User: How can a nanobody cover a patch where greasy side chains lie beside acidic ones, which are costly to pull out of water without a partner? The target is a bacterial secreted protein, or one domain of it.

Target sequence: MESLTTRLVVGSKSNMKAGPLLHERHQLSAEAFVELRIWRVPRRVPGSNHDLKYALAYVVGGICVLRYDNEAGKGDHRHVGKSETPYAFTTPAALLADFWKDVDQWKPE

Starting nanobody: EVQLVESGGGLVQPGGSLRLSCAASGFIFDIILMSWVRQAPGKGLEWVATISGLGDTTDYVDSVKGRFTISRDNAKKSLYLQMNSLRAEDTAVYYCAKGYPKYYSFGYRGQGTLVTVSS

Predicted starting complex, target first:
């Protein structure tokens, strides 16, 4: 008889509800938009120490010039152009603030 | 459904102070940047201030820096604007808005609260 404890250990994360926290797309100009996606998942995201999956993107002229994501199993990271660095994730609020600060300060080369 | 309700406007003399409040519901308040925008008579909307979801990052239009303070109380789902050293040019309807205002082309805002600065 399979124990209920085994399923609780595998499938439960403090009764937090999985699901979308944010999914928005905003046109900023004729050639620029942002897409903001944050979900809670039932288990820790591979490569991260938390249960939030996200993909935040700033696209200018058809090119993604800024991105924050952890979807690829490589942990939390930040892309500026072709440059990729680890990102010190704390909260979804801080993530959004950091992303918008990058967008506000972004300049074409 | 998103609801934003502003309050605290009124008539005040130049140099006076007011504190505006905004009650929010219908979204996850503590992760979303919040802003104040205003509309002077016969003018378009002007961004005034923005605060991050944690309240640790703020930004202001130059004309109000040092006079206005944006704040939030996430437990009460409330946004505030403390306005000091008010000037006649601060006369406007003030709106609470969801999001980051430099890119504001739409969005959820309340009905506004009128601030009149006059002798």
């Amino acid at each position: 008889m399979e124990s209920l404890t085994t399923r609780l250990v595998v499938g439960s994360k403090s009764n937090m509800k999985a699901g979308p926290l944010l999914h928005e797309r905003h046109q900023l100009s004729a050639e620029a938009f942002v897409e903001l996606r944050i979900w809670r998942v039932p288990r820790r995201v591979p490569g991260s120490n938390h249960d939030l999956k996200y993909a935040l993107a700033y696209v200018v002229g058809g090119i993604c010039v800024l991105r924050y994501d952890n979807e690829a199993g490589k942990g939390d990271h930040r892309h500026v152009g072709k440059s990729e660095t680890p990102y010190a994730f704390t909260t979804p609020a801080a993530l959004l603030a950091d992303f918008w600060k990058d967008v506000d300060q972004w300049k074409p080369e | 459904e998103v609801q934003l309700v502003e309050s605290g406007g009124g008539l005040v003399q130049p140099g006076g102070s007011l504190r505006l409040s905004c009650a929010a519901s219908g979204f996850i308040f503590d992760i979303i940047l919040m802003s104040w925008v205003r509309q002077a008579p016969g003018k378009g909307l002007e961004w005034v201030a923005t605060i991050s979801g944690l309240g640790d990052t703020t930004d202001y239009v130059d004309s109000v820096k040092g006079r206005f303070t944006i704040s939030r109380d996430n437990a009460k789902k409330s946004l505030y604007l403390q306005m000091n050293s008010l000037r006649a040019e601060d006369t406007a309807v003030y709106y609470c808005a969801k999001g980051y205002p430099k890119y504001y082309s739409f969005g959820y805002r309340g009905q506004g609260t009128l601030v009149t600065v006059s002798s």

Expert: It has to balance nonpolar packing against polar pairing, here across both helix and strand. Every effect on binding described below is computed from a predicted structure, and neither structures nor outcomes are measured. Numbering is sequential along each chain and follows no antibody scheme. Each mutant is made from, and compared with, the incumbent, the best design so far.

User: What is your best estimate for Y100A with K102R: is binding strengthened, weakened or preserved?

Expert: Greatly weakened, by this estimate. In the binder's CDR3 loop, Y100 rests against target W100 and D104, while K102 forms a salt bridge to that aspartate. The mutant cannot be placed reliably. Arginine keeps the charge, so the missing ring is a natural suspect, but the paired swaps leave that unproven.

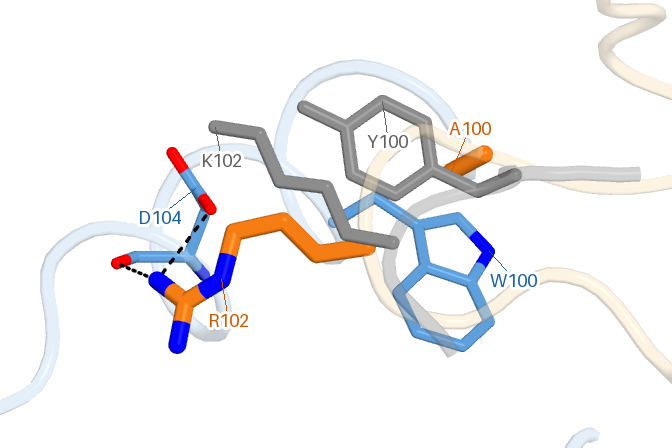
Y100A and K102R beside target W100 and D104, with old side chains gray, new ones orange and target residues blue. In every panel, a dashed line is a polar contact in that particular model; the text goes by what most predictions agree on, which may be fewer bonds.

User: True or false: I31T with Y103F would favor binding.

Expert: False; the pair is predicted to disfavor it strongly. Binder I31, in CDR1, meets target P92, and Y103, in CDR3, lies against target L28 and W100. One swap adds polarity and the other removes a hydroxyl. No dependable arrangement emerges, and either could be responsible.

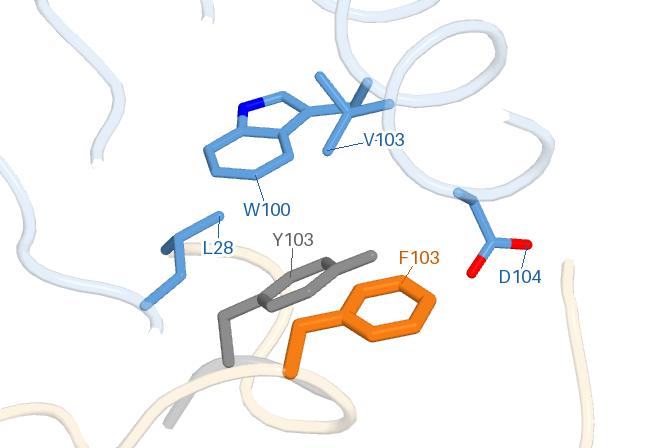
Y103F laid onto the earlier pose, with target L28, W100, V103 and D104.

User: What does K98Y do to the strength of the complex?

Expert: It weakens it sharply, in the prediction. Binder K98, at the base of CDR3, forms a salt bridge with E24 on a target strand. Tyrosine is neutral and bulkier, and the mutant's position becomes uncertain, perhaps because that acid loses its partner.

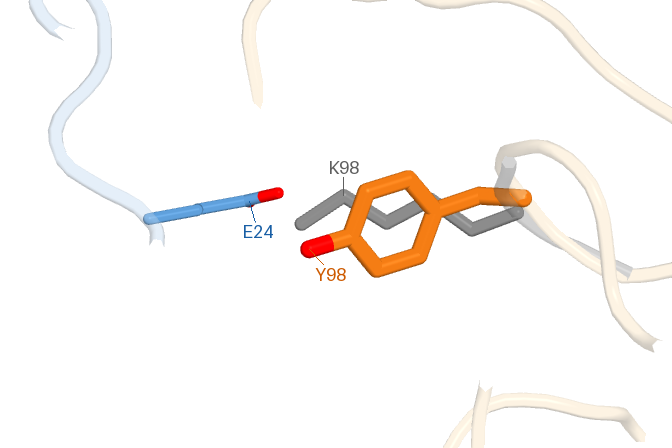
K98Y beside target E24.

User: Would the Y103R mutant outcompete the incumbent?

Expert: Yes, it is predicted to, and it becomes the incumbent. Tyrosine's packing against target L28 and W100 gives way to a hydrogen bond with the backbone of target V103, plus packing and a salt bridge with target D104. Binder F106 meanwhile leaves target H26. A long, flexible side chain may fit here better than a rigid ring.

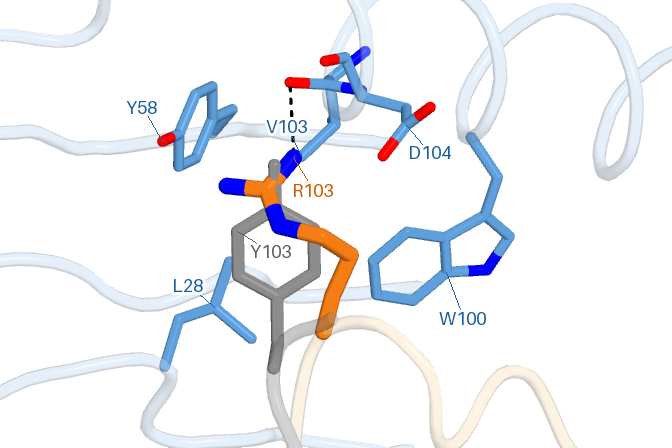
Y103R among target L28, Y58, W100, V103 and D104.

User: Is binding diminished with F27V and L33M together?

Expert: Yes, predicted binding is diminished. In the incumbent's CDR1, F27 touches target L8 and L33 covers target L96 and W100. The smaller valine finds no lasting partner, while methionine meets target A97 and W100. The binder shifts, and its I32 comes away from target L22. Either swap could drive that rearrangement.

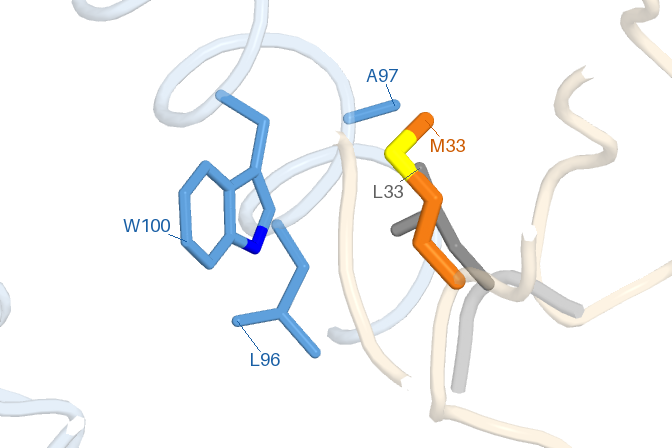
L33M beside target L96, A97 and W100.

User: Tighter or looser after Y100H?

Expert: Much looser, as modelled. The binder's tyrosine leans on target W100 and D104, whereas the histidine mutant has no trustworthy placement. Histidine is aromatic too, but smaller and more polar, which suggests that this part of the helix needs tyrosine's broader surface or its hydroxyl.

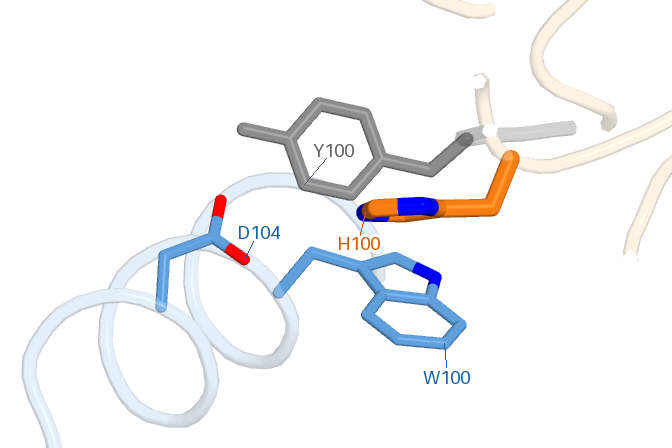
Y100H beside target W100 and D104.

User: Would you estimate that I31Y strengthens, weakens or preserves binding?

Expert: Weakens it severely, by this estimate. Binder I31 sits against P92 on the target helix, and with tyrosine the complex is no longer well defined. A large ring may be hard to accommodate where a compact, branched side chain fits.

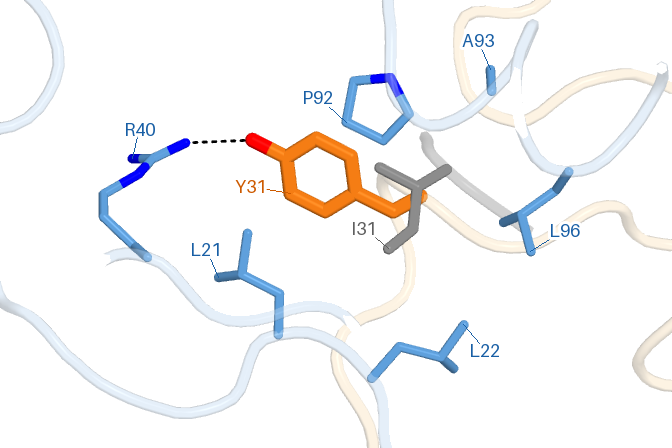
I31Y among target L21, L22, R40, P92, A93 and L96.

User: True or false: F27Y would favor binding relative to the incumbent.

Expert: False; computed binding is far poorer. Binder F27 lies against target L8, and adding just a hydroxyl leaves the docking unresolved. Burying that polar group without a hydrogen-bond partner could be the cost, though no reliable mutant structure confirms it.

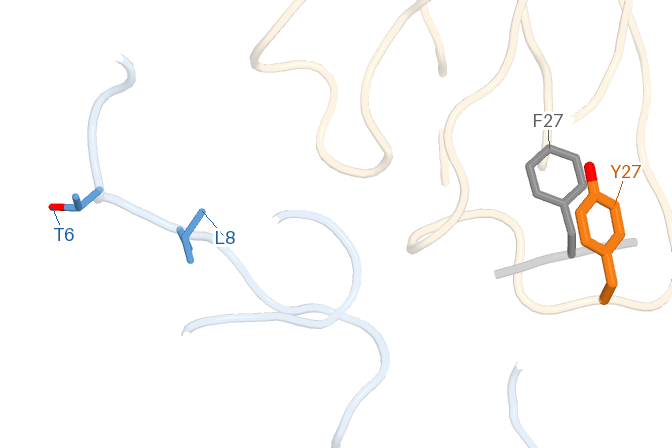
F27Y beside target T6 and L8.

User: How does I31V affect the strength of the complex?

Expert: It is predicted to weaken it greatly. Valine keeps the branching but trims a carbon from the side chain touching target P92, and no convincing binding mode remains. Since tyrosine also fares badly, binder position 31 seems to need a close match in size and shape.

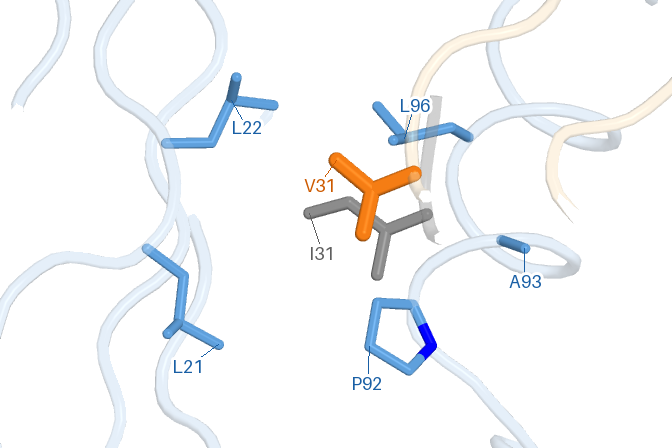
I31V among target L21, L22, P92, A93 and L96.

User: Would K102T beat the incumbent in competition for the target?

Expert: No, it is expected to lose by a wide margin. Binder K102 pairs with target D104, and the mutant's orientation is uncertain. Short, neutral threonine cannot make that salt bridge, so lysine's reach and charge probably both matter.

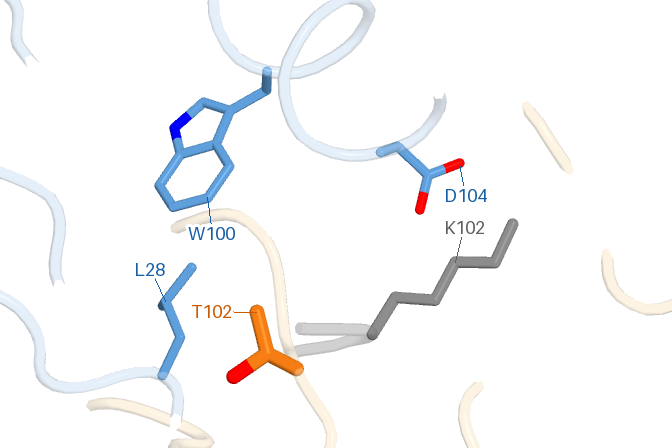
K102T laid onto the earlier pose, with target L28, W100 and D104.

User: Does D30E with G107S diminish binding?

Expert: No; predicted binding is enhanced, and both swaps join the incumbent. Binder residue 30, in CDR1, only grazes target A93 before and after, and residue 107, in CDR3, has no persistent contact either way. Elsewhere, binder Y104 gains packing with target V103 while binder L33 loses target W100. These contacts do not clearly explain the gain, and neither swap can take the credit alone.

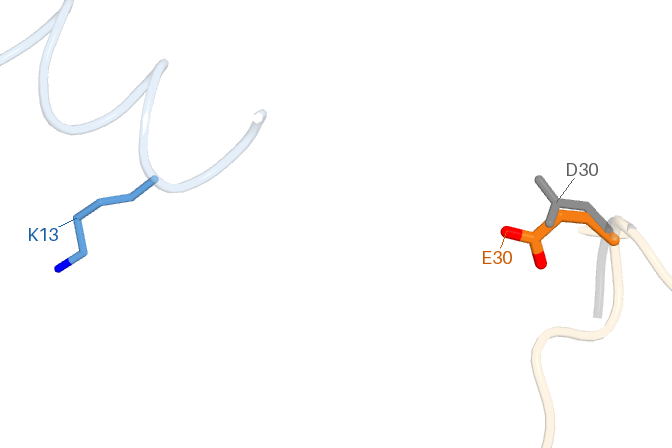
D30E with target K13.

User: Is binding tighter or looser with L33Y?

Expert: Far looser, by prediction. In this incumbent, binder L33 contacts target L96 and A97. Tyrosine keeps only the alanine contact, and binder Y104 parts from target V103. Leucine's compact shape probably fits this nonpolar helix face better than a long, flat ring does.

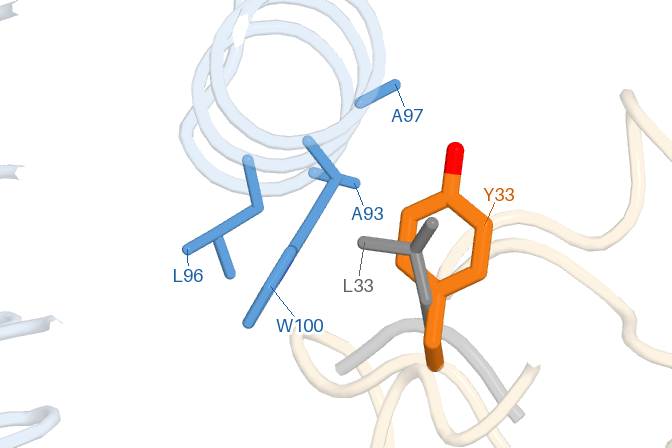
L33Y beside target A93, L96, A97 and W100.

User: What is your estimate for L33M with R103N: stronger, weaker or preserved binding?

Expert: Much weaker, by this estimate. Binder residue 33 trades target L96 and A97 for W100. Binder R103 only brushes target D104 in this incumbent, and asparagine only brushes target L28. The binder moves: its Y100 gains a hydrogen bond to target D104, but its K102 loses both packing and salt bridge there, and its Y104 leaves target V103. Both mutants containing L33M shift, which casts suspicion on methionine without isolating it.

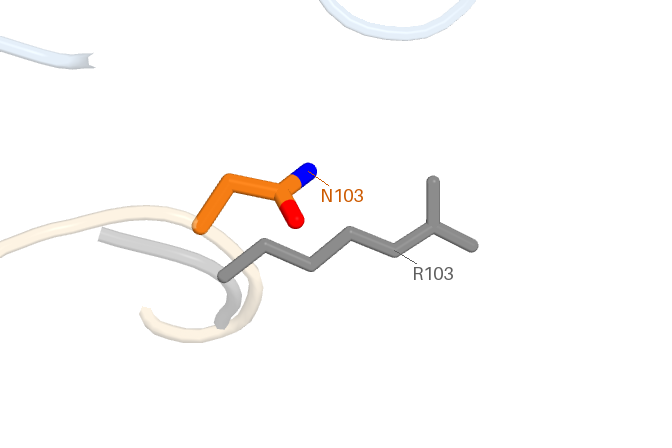
R103N with the old binder laid onto the new pose and no target residue near enough to draw.

User: True or false: Y100K with K102Q would favor binding.

Expert: False; the prediction is heavily against it. The swaps remove the binder's ring against target W100 and D104 and its lysine paired with that aspartate, and no credible complex is found. A positive charge at binder position 100 apparently cannot make up for the combined loss.

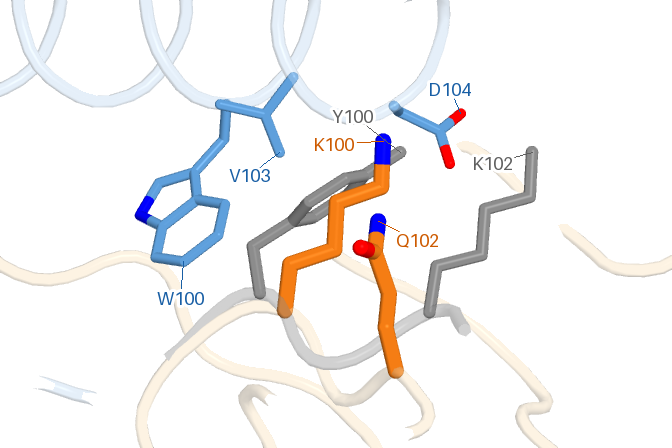
Y100K and K102Q laid onto the earlier pose, with target W100, V103 and D104.

User: What happens to the strength of the complex with P101G?

Expert: It rises, as computed, and this mutant becomes the incumbent. Neither proline nor glycine at this CDR3 position holds a contact with the target. Binder L33 loses target A97 and binder Y104 loses target V103, so the contacts do not explain the gain. Glycine frees a backbone that proline restricts, which might let its neighbors settle better.

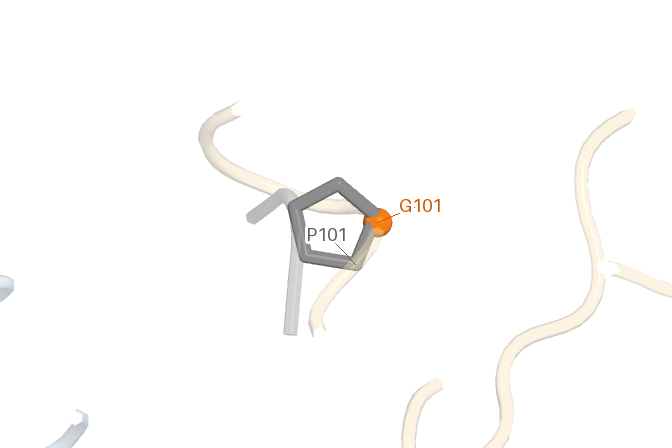
P101G, with no target residue close enough to draw.

User: Would a mutant with I32Y and R103H outcompete the incumbent?

Expert: No, it is predicted to lose badly. Binder I32 rests on target L22, while R103 now lies against target L28 and hydrogen-bonds to target Y58 and the backbone of target V103. The mutant has no clear seat. Tyrosine may crowd the strand, or histidine may lack the reach, and the two effects cannot be separated.

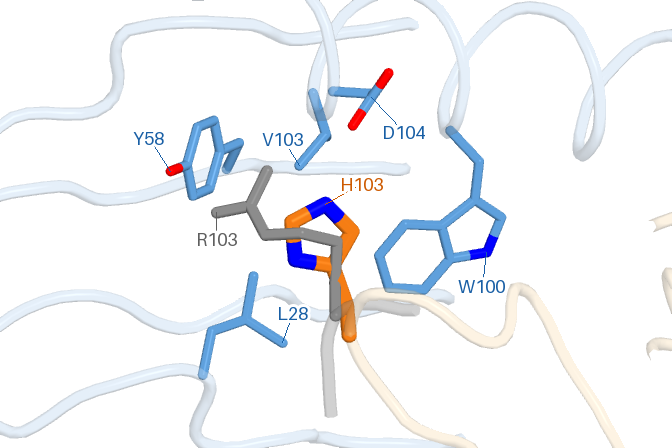
R103H among target L28, Y58, W100, V103 and D104.

User: Is binding diminished in the L54T mutant?

Expert: No, predicted binding is about the same, and the incumbent stays. Binder L54, in CDR2, packs against target A93, which the smaller, more polar threonine scarcely reaches. That contact appears to contribute little.

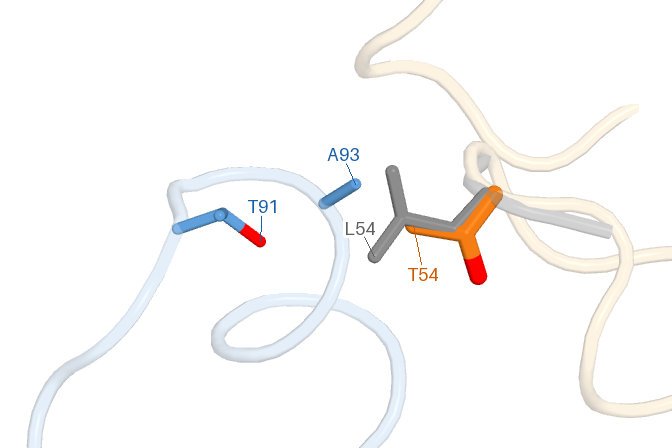
L54T beside target T91 and A93.

User: Tighter or looser after R103M?

Expert: Neither, really, as modelled, so the incumbent keeps arginine. Methionine gives up target L28 and the hydrogen bonds to target Y58 and V103, but settles against target W100, while binder L33 regains target A97. Nonpolar packing can apparently replace the polar contacts, suggesting that length and flexibility matter more here than charge.

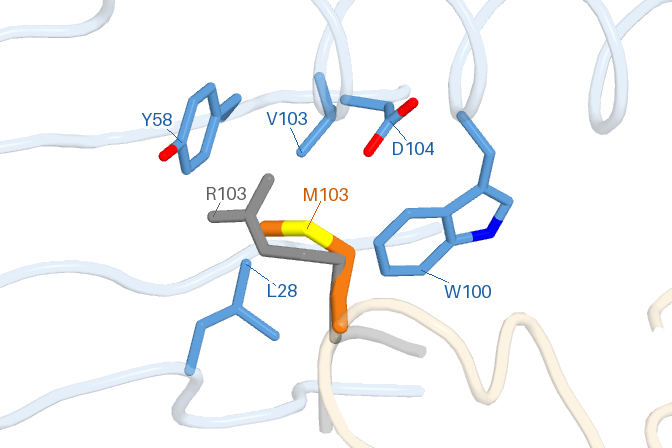
R103M among target L28, Y58, W100, V103 and D104.

User: Which design ranks best overall?

Expert: The one carrying D30E, P101G, Y103R and G107S. Its predicted binding is far better than the starting nanobody's, and its interface is modelled with confidence.

Its sequence: EVQLVESGGGLVQPGGSLRLSCAASGFIFEIILMSWVRQAPGKGLEWVATISGLGDTTDYVDSVKGRFTISRDNAKKSLYLQMNSLRAEDTAVYYCAKGYGKRYSFSYRGQGTLVTVSS

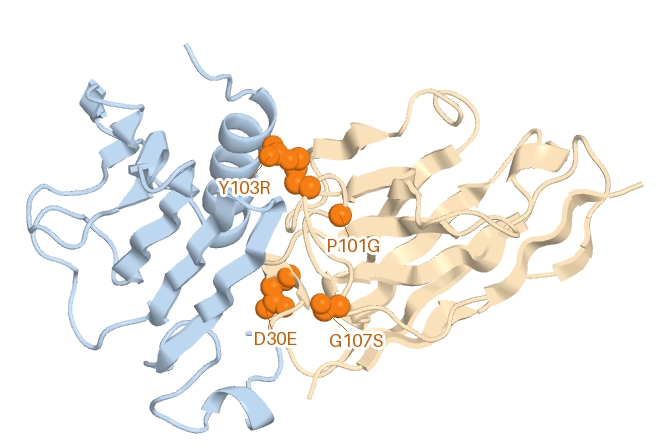
The whole final complex, with the target pale blue, the binder pale orange and the side chains that differ from the start as orange spheres.

User: What does this target want from a binder?

Expert: The predictions favor closely fitted aliphatic side chains in CDR1: I28 on target L21, I31 on target L21 and P92, I32 on target L22, and L33 on target L96 and W100. Single swaps support this at positions 31 and 33, and favor phenylalanine over tyrosine at 27.

In CDR3, they favor lysines facing the acids, K98 for target E24 and K102 for target D104. Binder Y100 supplies a ring against target W100 and a hydrogen bond to target D104, while binder Y104 covers target H26, L28 and W100. Binder position 103 suits a long, flexible arginine or methionine, and 101 prefers glycine to proline. Binder E30 and S107 are supported only as a pair, and position 54 tolerates threonine.

The predictions argue against resizing binder I31, putting tyrosine at 27 or 33, shrinking the ring at 100, or exchanging either salt-bridging lysine for a neutral side chain.